# Shaping a minibinder for a DUF1697 domain-containing protein

The target is a DUF1697 domain-containing protein.

Target sequence: MIPFISLIRGINVGGHKKITNDALRALYEGLGFEKVQIYIQSGNVVFQSIESDTLLMESKIEAEIQRVFGFSVRVFLRTAQEWASILNNNPFLKNRNEDETKLHVTFISEIPAEIAMKEWGKVKDPLDEAVVVGREIFIFCPNGYGRTKFSNNFLEKKLKVAATTRNWKTIQKLAEMATQIIGTSEKHAIY

Starting binder: MTKDEAKSQIDKLAVLLEDMEEIDYEFKQAAGKGKNPGLYKEFHAAHKEFEKAVRKMISILERLV

Co-folded model of the target and the binder:
Amino acid sequence: MIPFISLIRGINVGGHKKITNDALRALYEGLGFEKVQIYIQSGNVVFQSIESDTLLMESKIEAEIQRVFGFSVRVFLRTAQEWASILNNNPFLKNRNEDETKLHVTFISEIPAEIAMKEWGKVKDPLDEAVVVGREIFIFCPNGYGRTKFSNNFLEKKLKVAATTRNWKTIQKLAEMATQIIGTSEKHAIY
Amino acid sequence: MTKDEAKSQIDKLAVLLEDMEEIDYEFKQAAGKGKNPGLYKEFHAAHKEFEKAVRKMISILERLV
Repeated sequence: MIPFISLIRGINVGGHKKITNDALRALYEGLGFEKVQIYIQSGNVVFQSIESDTLLMESKIEAEIQRVFGFSVRVFLRTAQEWASILNNNPFLKNRNEDETKLHVTFISEIPAEIAMKEWGKVKDPLDEAVVVGREIFIFCPNGYGRTKFSNNFLEKKLKVAATTRNWKTIQKLAEMATQIIGTSEKHAIY
Repeated sequence: MTKDEAKSQIDKLAVLLEDMEEIDYEFKQAAGKGKNPGLYKEFHAAHKEFEKAVRKMISILERLV
């Protein structure tokens, strides 16, 4: 069983794409995912599966949401191990001591193409910083996220990927939930 | 306001909704342990009014997208 964290872009924010947490849990359980836990209403789901094909799992969740609720979403899936690496490698904490309340991470659908990374290199901001690392963008907004240019829409257009953003506290909480699942399973393992 | 500007503002308002829901969640956990449950009730009511207003603004911006 592999612990996963799943983020969904753009549910429950406006007048459309509404999914209750109970309905979302039932959908994930119906796909055969186990120990499903949901954190707040922005589409943060922790679960376990024997499946290791992340792209297949994202496609299954997206297809089932379309089938059950009638609208399209993007899903961003990471293993608990990948999540732990994100926590340990934030450049604004690892080599700096920035205020955690000013940190965000944007999860992207794929590693951006080389040509998109070249265009990314031209992006400048006098205050806000954004660092692309693999399939994540670490963001520091000293004046708060509400004033940044680094919205999902901007990043998607600049990097030619799908994107979804969470604040650092949410990322820490999801790590805690995923660790509880790992710790329970490993503590009871024979051997 | 352009279509792109509206999309970006919606992204930012969505993060704001998440931030406030995290605060409510933490306050709720503390209230469940007996820490200031009356204050949590007041905070939660204000948070629900805040959510309603922000979601209305998002719905309006969605008409530009």

Every structure and binding outcome below is computed, and none has been measured.

## 1. What does E22V do?

In the binder's first helix, E22 rests against target Y39 and T170 and hydrogen bonds to N167 and T170.

Prediction: The mutation is expected to enhance affinity, and this mutant becomes the parent on which further changes are made.

Valine gives up those contacts to lie against target K169. Nearby, binder V15 reaches target T165, while binder E18 shifts from target I40 and S42 toward R166 and the N167 backbone. The benefit may come partly from these neighbors settling differently.

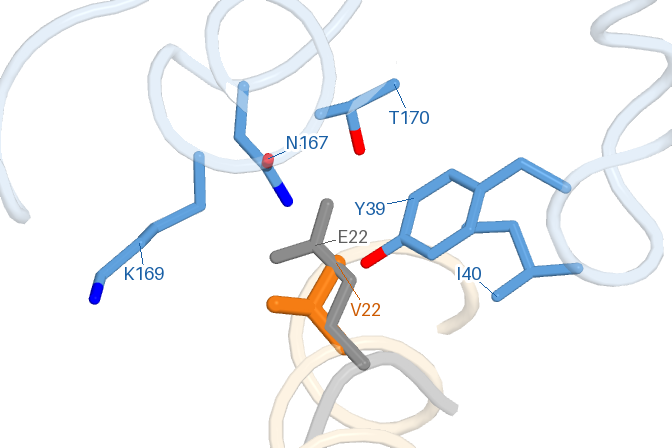
E22V, with the old side chain in gray, the new one in orange, and target residues including Y39, K169 and T170 in blue. Dashes in these pictures mark polar contacts in a single prediction; the discussion ignores those that don't recur across predictions.

## 2. How does E21Y fare?

Binder E21 touches target I40 and Q41 and hydrogen bonds to the Q41 backbone.

Prediction: The calculation is essentially indifferent, so the parent stays.

Tyrosine touches the same residues without the hydrogen bond. Its larger surface may roughly make up for that loss.

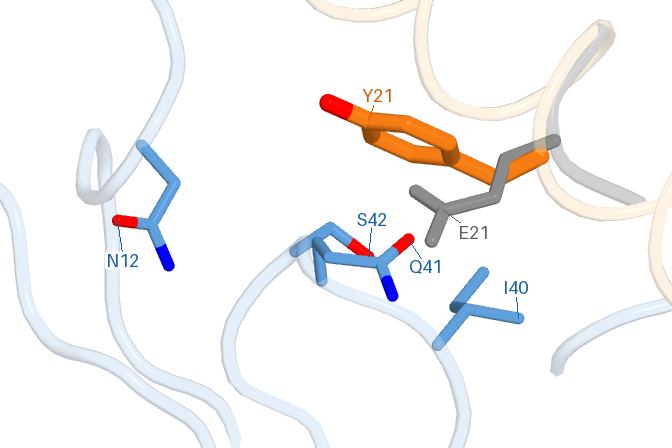
E21Y beside target I40, Q41 and S42.

## 3. What happens with E21Q+R55N?

Binder E21 again starts beside target I40 and Q41. In the binder's second helix, R55 hydrogen bonds to the backbone of target N12.

Prediction: The pair is favored by the calculation, and both mutations carry forward.

Glutamine preserves the glutamate's contacts without its charge. Asparagine nestles against target V13 and G14 and bonds to the G14 backbone, although binder S59 loses its bond to target G15. A short amide plausibly suits the exposed backbone of this glycine-rich loop, but neither mutation can be credited alone.

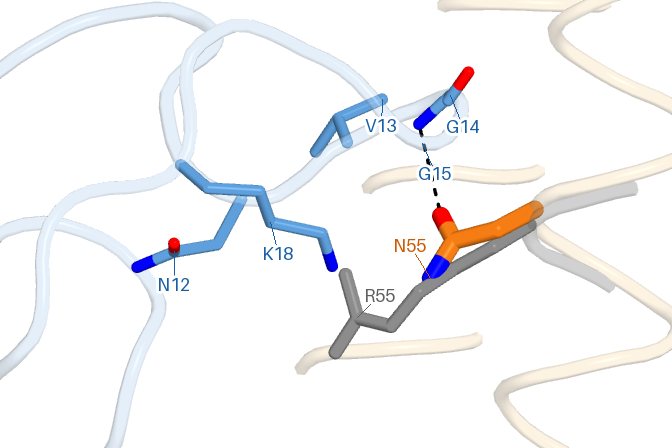
R55N beside target N12, V13, G14 and G15.

## 4. What is the effect of E18L?

Binder E18 forms a salt bridge with target R166 and hydrogen bonds to N167 and T170.

Prediction: E18L is expected to reduce affinity and is set aside.

Leucine contacts target I40, R166 and N167 but makes none of the polar bonds. Its particular fit apparently fails to repay what is lost.

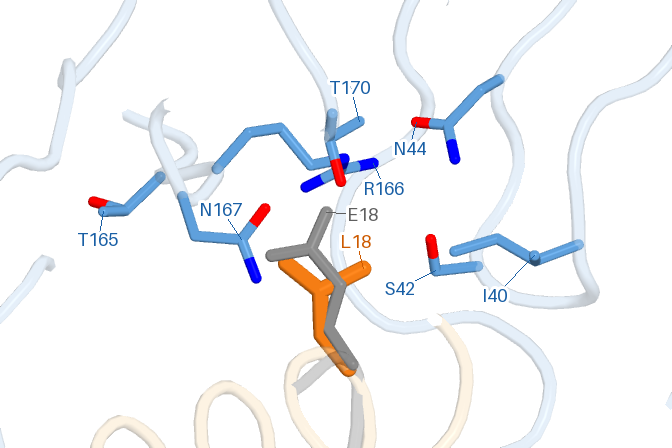
E18L among target I40, R166, N167 and T170.

## 5. How does V15M compare?

Binder V15, midway along the first helix, touches target Y145 and T165.

Prediction: V15M is predicted to boost binding, giving a new parent.

Methionine keeps those contacts and extends to target H104, R166 and N167. The longer, flexible side chain probably fills space that valine cannot reach, outweighing a lost hydrogen bond between binder E18 and the side chain of target N167.

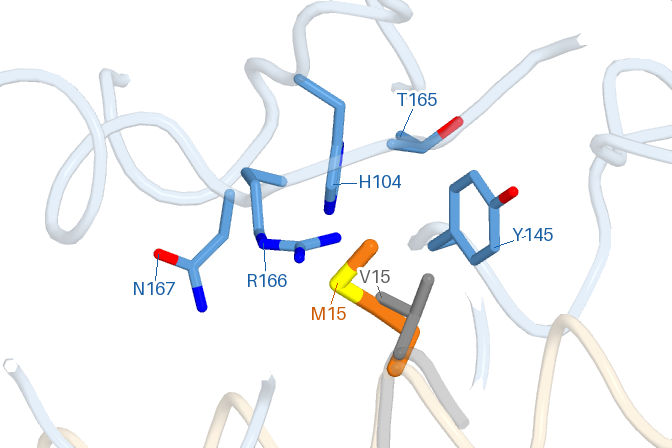
V15M with target H104, Y145, T165, R166 and N167.

## 6. What about E18F?

In this parent, binder E18 retains its salt bridge to target R166 and bonds to T170 and the N167 backbone.

Prediction: The predicted effect is neutral, and glutamate stays.

Phenylalanine lies against target V13, S42 and R166, while binder M15 loses touch with target N167. The ring's contacts may compensate for the missing polar bonds in a way that leucine's, in the earlier parent, do not.

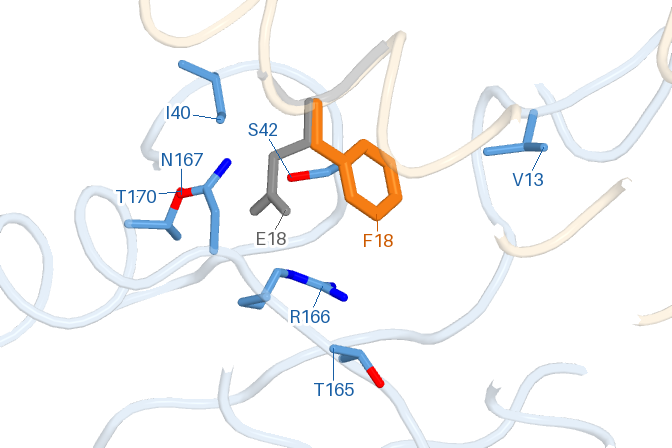
E18F near target V13, S42 and R166.

## 7. Where does E18D+E62M land?

This mutant shortens binder E18, the partner of target R166. It also replaces binder E62, which hydrogen bonds to target H16 from the second helix.

Prediction: It is about level with the parent by the score, and neither mutation is kept.

Aspartate trades the glutamate's contacts for a hydrogen bond to target S42, and methionine touches target V13 and H16. The mutations could each be neutral, or their effects could cancel.

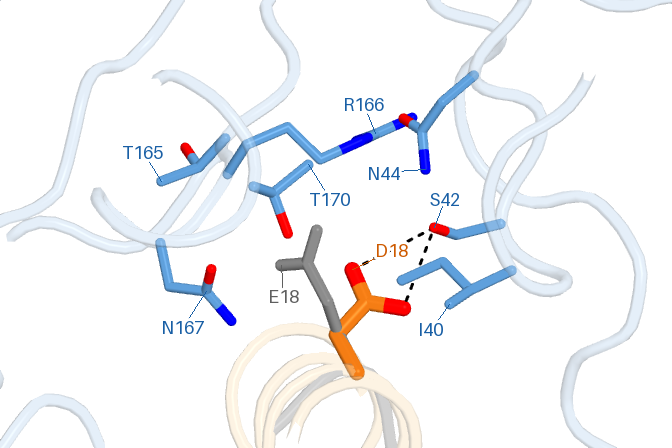
E18D with target S42, R166, N167 and T170.

## 8. Does E62Q make a difference?

Here an amide replaces the acid of binder E62, which bonds to target H16.

Prediction: Expected affinity is about the same, so the parent stands.

Glutamine also hydrogen bonds to target H16, suggesting that this contact does not need a negative charge.

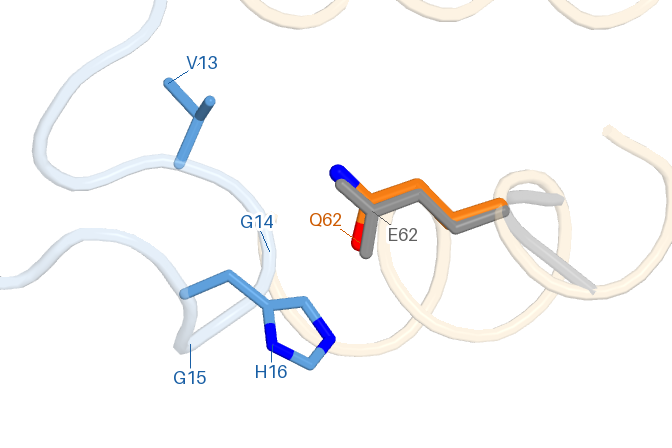
E62Q beside the target loop from V13 to H16.

## 9. What comes of D4N?

Near the start of the first helix, binder D4 forms a salt bridge with target K157, and its backbone bonds to target N153.

Prediction: The calculation has no clear preference, and aspartate remains.

Asparagine loses the salt bridge but keeps the backbone bond and still touches target K157. The charge pair seems to add little, perhaps because water competes for it at this end of the interface.

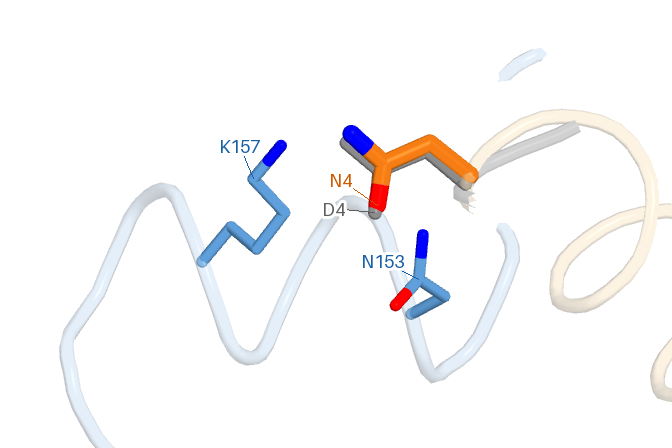
D4N with target N153 and K157.

## 10. How does D11L+Y25A fare?

Binder D11 forms a salt bridge with target R9, touches S151 and N152, and bonds to the backbone of N152 and N153. Farther along the helix, binder Y25 leans on target Y39 and K173.

Prediction: The predicted effect is strongly negative, and the pair is dropped.

Leucine touches target Y145 and S151 without any polar bonds, and alanine only grazes target Y39 and I40. Binder D4 also loses its hold on target N153 and K157. Both the missing polar network and the missing ring could contribute.

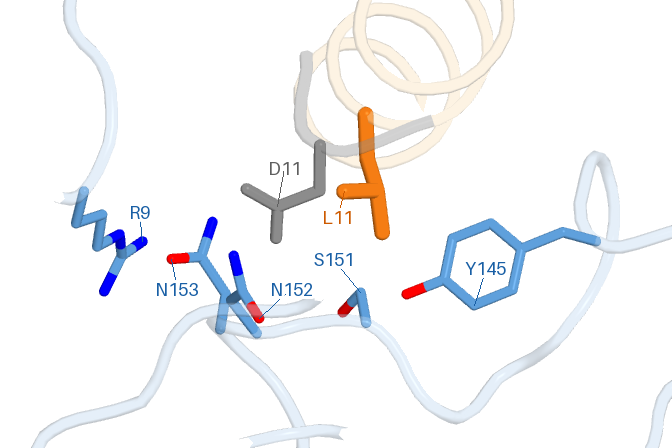
D11L among target R9, Y145, S151, N152 and N153.

## 11. What does D11Q do?

This time binder D11, with its links to target R9 and the N152 and N153 backbone, changes alone.

Prediction: D11Q is predicted to diminish binding, so it goes no further.

Glutamine keeps the backbone bond to target N152 and adds a bond to Y145, but loses the R9 salt bridge and the N153 backbone bond. Polarity alone appears insufficient. A short carboxylate is probably better at engaging the arginine and backbone NH groups together.

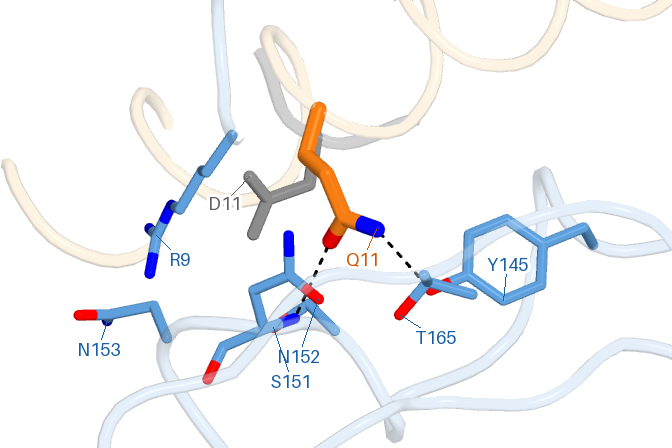
D11Q with target R9, Y145, N152 and N153.

## 12. What happens with D11L+K12Q?

Binder D11, the partner of target R9, now changes along with binder K12, which lies against target Y145 and G146 and bonds to the T148 backbone.

Prediction: This mutant is far inferior by the score, and the parent is retained.

Leucine touches only target Y145, glutamine touches only G146, and binder D4 again loses its contacts. Every mutant lacking binder D11 falls behind, which points to that loss as a likely cause, though K12Q may add a cost.

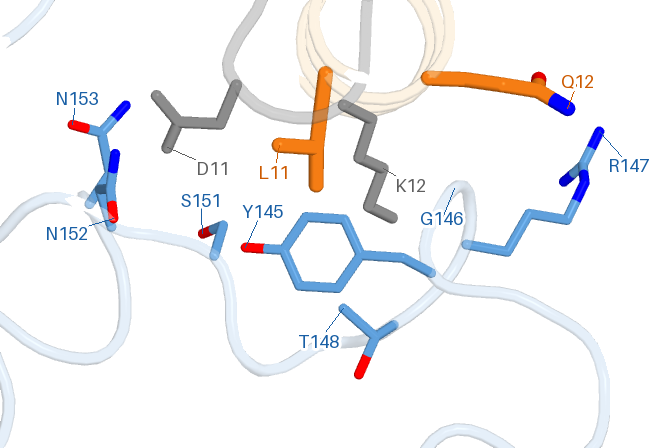
D11L+K12Q near target Y145, G146, T148 and N152.

## 13. How does E62R compare?

This mutation reverses the charge of binder E62, the hydrogen-bond partner of target H16.

Prediction: Modelled binding hardly changes, and arginine is not adopted.

Arginine rests against target H16 without the hydrogen bond. With acidic, neutral and basic residues all faring alike, the position appears permissive.

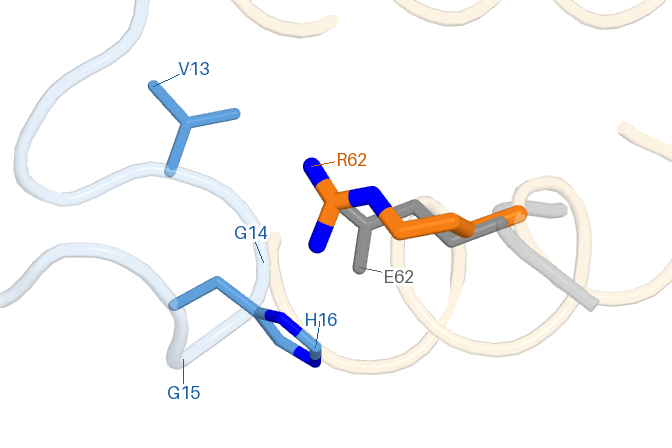
E62R beside target G14, G15 and H16.

## 14. What is the effect of E18Q+I58K?

Binder E18 pairs with the charge of target R166, while binder I58, in the second helix, covers target V13 and G14.

Prediction: The calculation disfavors the combination, leaving the parent in place.

Glutamine loses the salt bridge but hydrogen bonds to target T165, N167 and T170. Lysine keeps contact with target V13 and loses G14. A charge beside a nonpolar valine may be costly, but this mutant cannot separate that from the change at binder position 18.

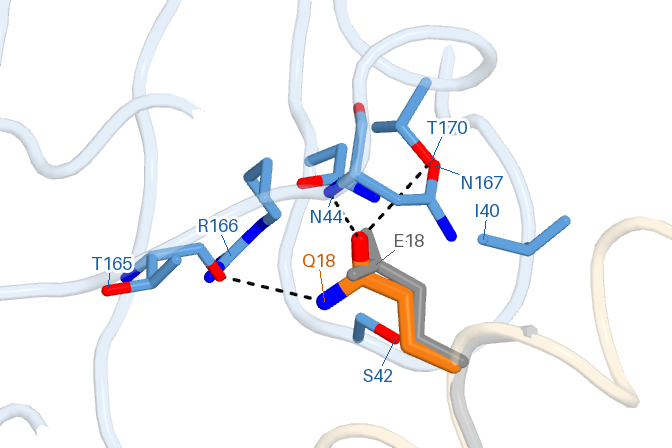
E18Q among target T165, R166, N167 and T170.

## 15. Where does D4E+K12R land?

Both mutations preserve charge. Binder D4 pairs with target K157, and binder K12 contacts target Y145, G146 and the T148 backbone.

Prediction: The mutant roughly ties with the parent by the score and is not carried forward.

Glutamate keeps the salt bridge and adds a hydrogen bond to target N153, while arginine reproduces the lysine's contacts. The largely conserved chemistry probably explains the tie.

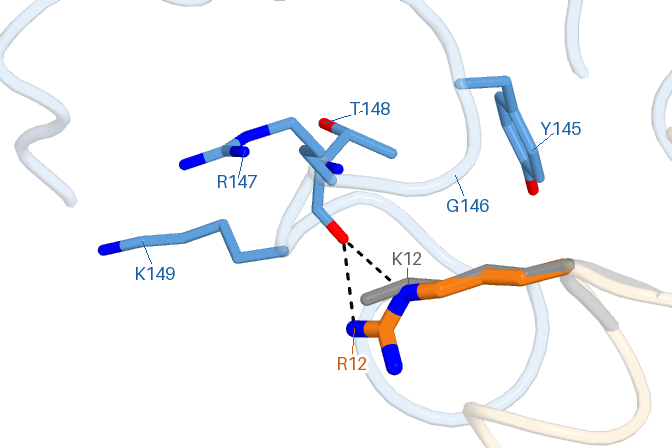
K12R beside target Y145, G146 and T148.

## 16. What about S59R?

In the current parent, binder S59 hydrogen bonds from the second helix to the backbone of target G15.

Prediction: No appreciable change in affinity is expected, and serine stays.

Arginine exchanges that bond for contact with target G14, apparently an even trade.

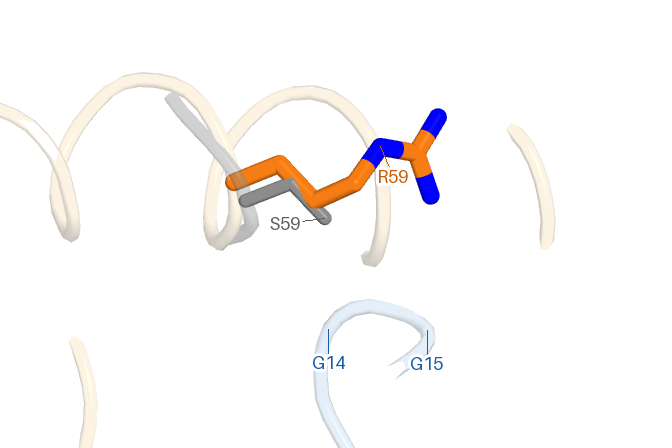
S59R next to target G14 and G15.

## What does this target want from a binder?

The best design in the series carries V15M+E21Q+V22-position mutation E22V+R55N and is far superior to the start by the score, with a confidently predicted interface.

Final binder: MTKDEAKSQIDKLAMLLEDMQVIDYEFKQAAGKGKNPGLYKEFHAAHKEFEKAVNKMISILERLV

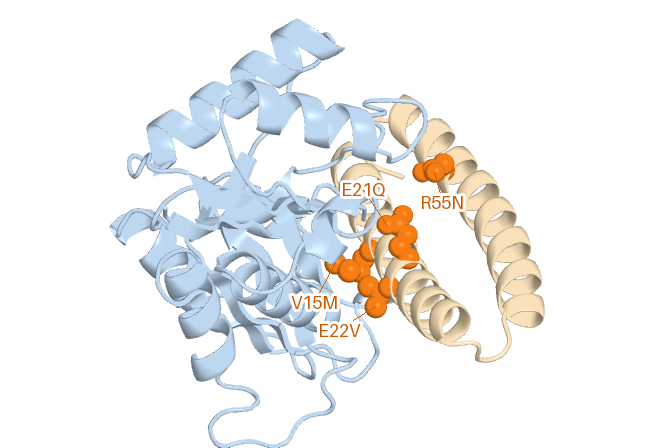
The whole final complex, with the target in pale blue, the binder in pale orange, and side chains that differ from the start as orange spheres.

The binder's first helix carries most of the modelled interface. There, the predictions favor aspartate at position 11, facing target R9 and the backbone of N152 and N153. They also prefer the long, nonpolar methionine to valine at binder position 15, reaching target H104, Y145 and T165 through N167, and valine to glutamate at binder position 22, beside target K169.

Neutral amides at binder positions 21 and 55 are favored as a pair, bonding to the backbone of target Q41 and G14, respectively. Binder position 18 is selective without strictly needing a charge: glutamate and phenylalanine fare alike, while leucine falls short. Binder positions 4, 59 and 62 tolerate the replacements tried, with no clear gain.

The predictions argue most consistently against replacing binder D11. The mutations Y25A, K12Q and I58K appear only in disfavored pairs, so their individual costs are unknown. The cautious choice is to keep the binder aromatic at position 25, basic at 12 and hydrophobic at 58.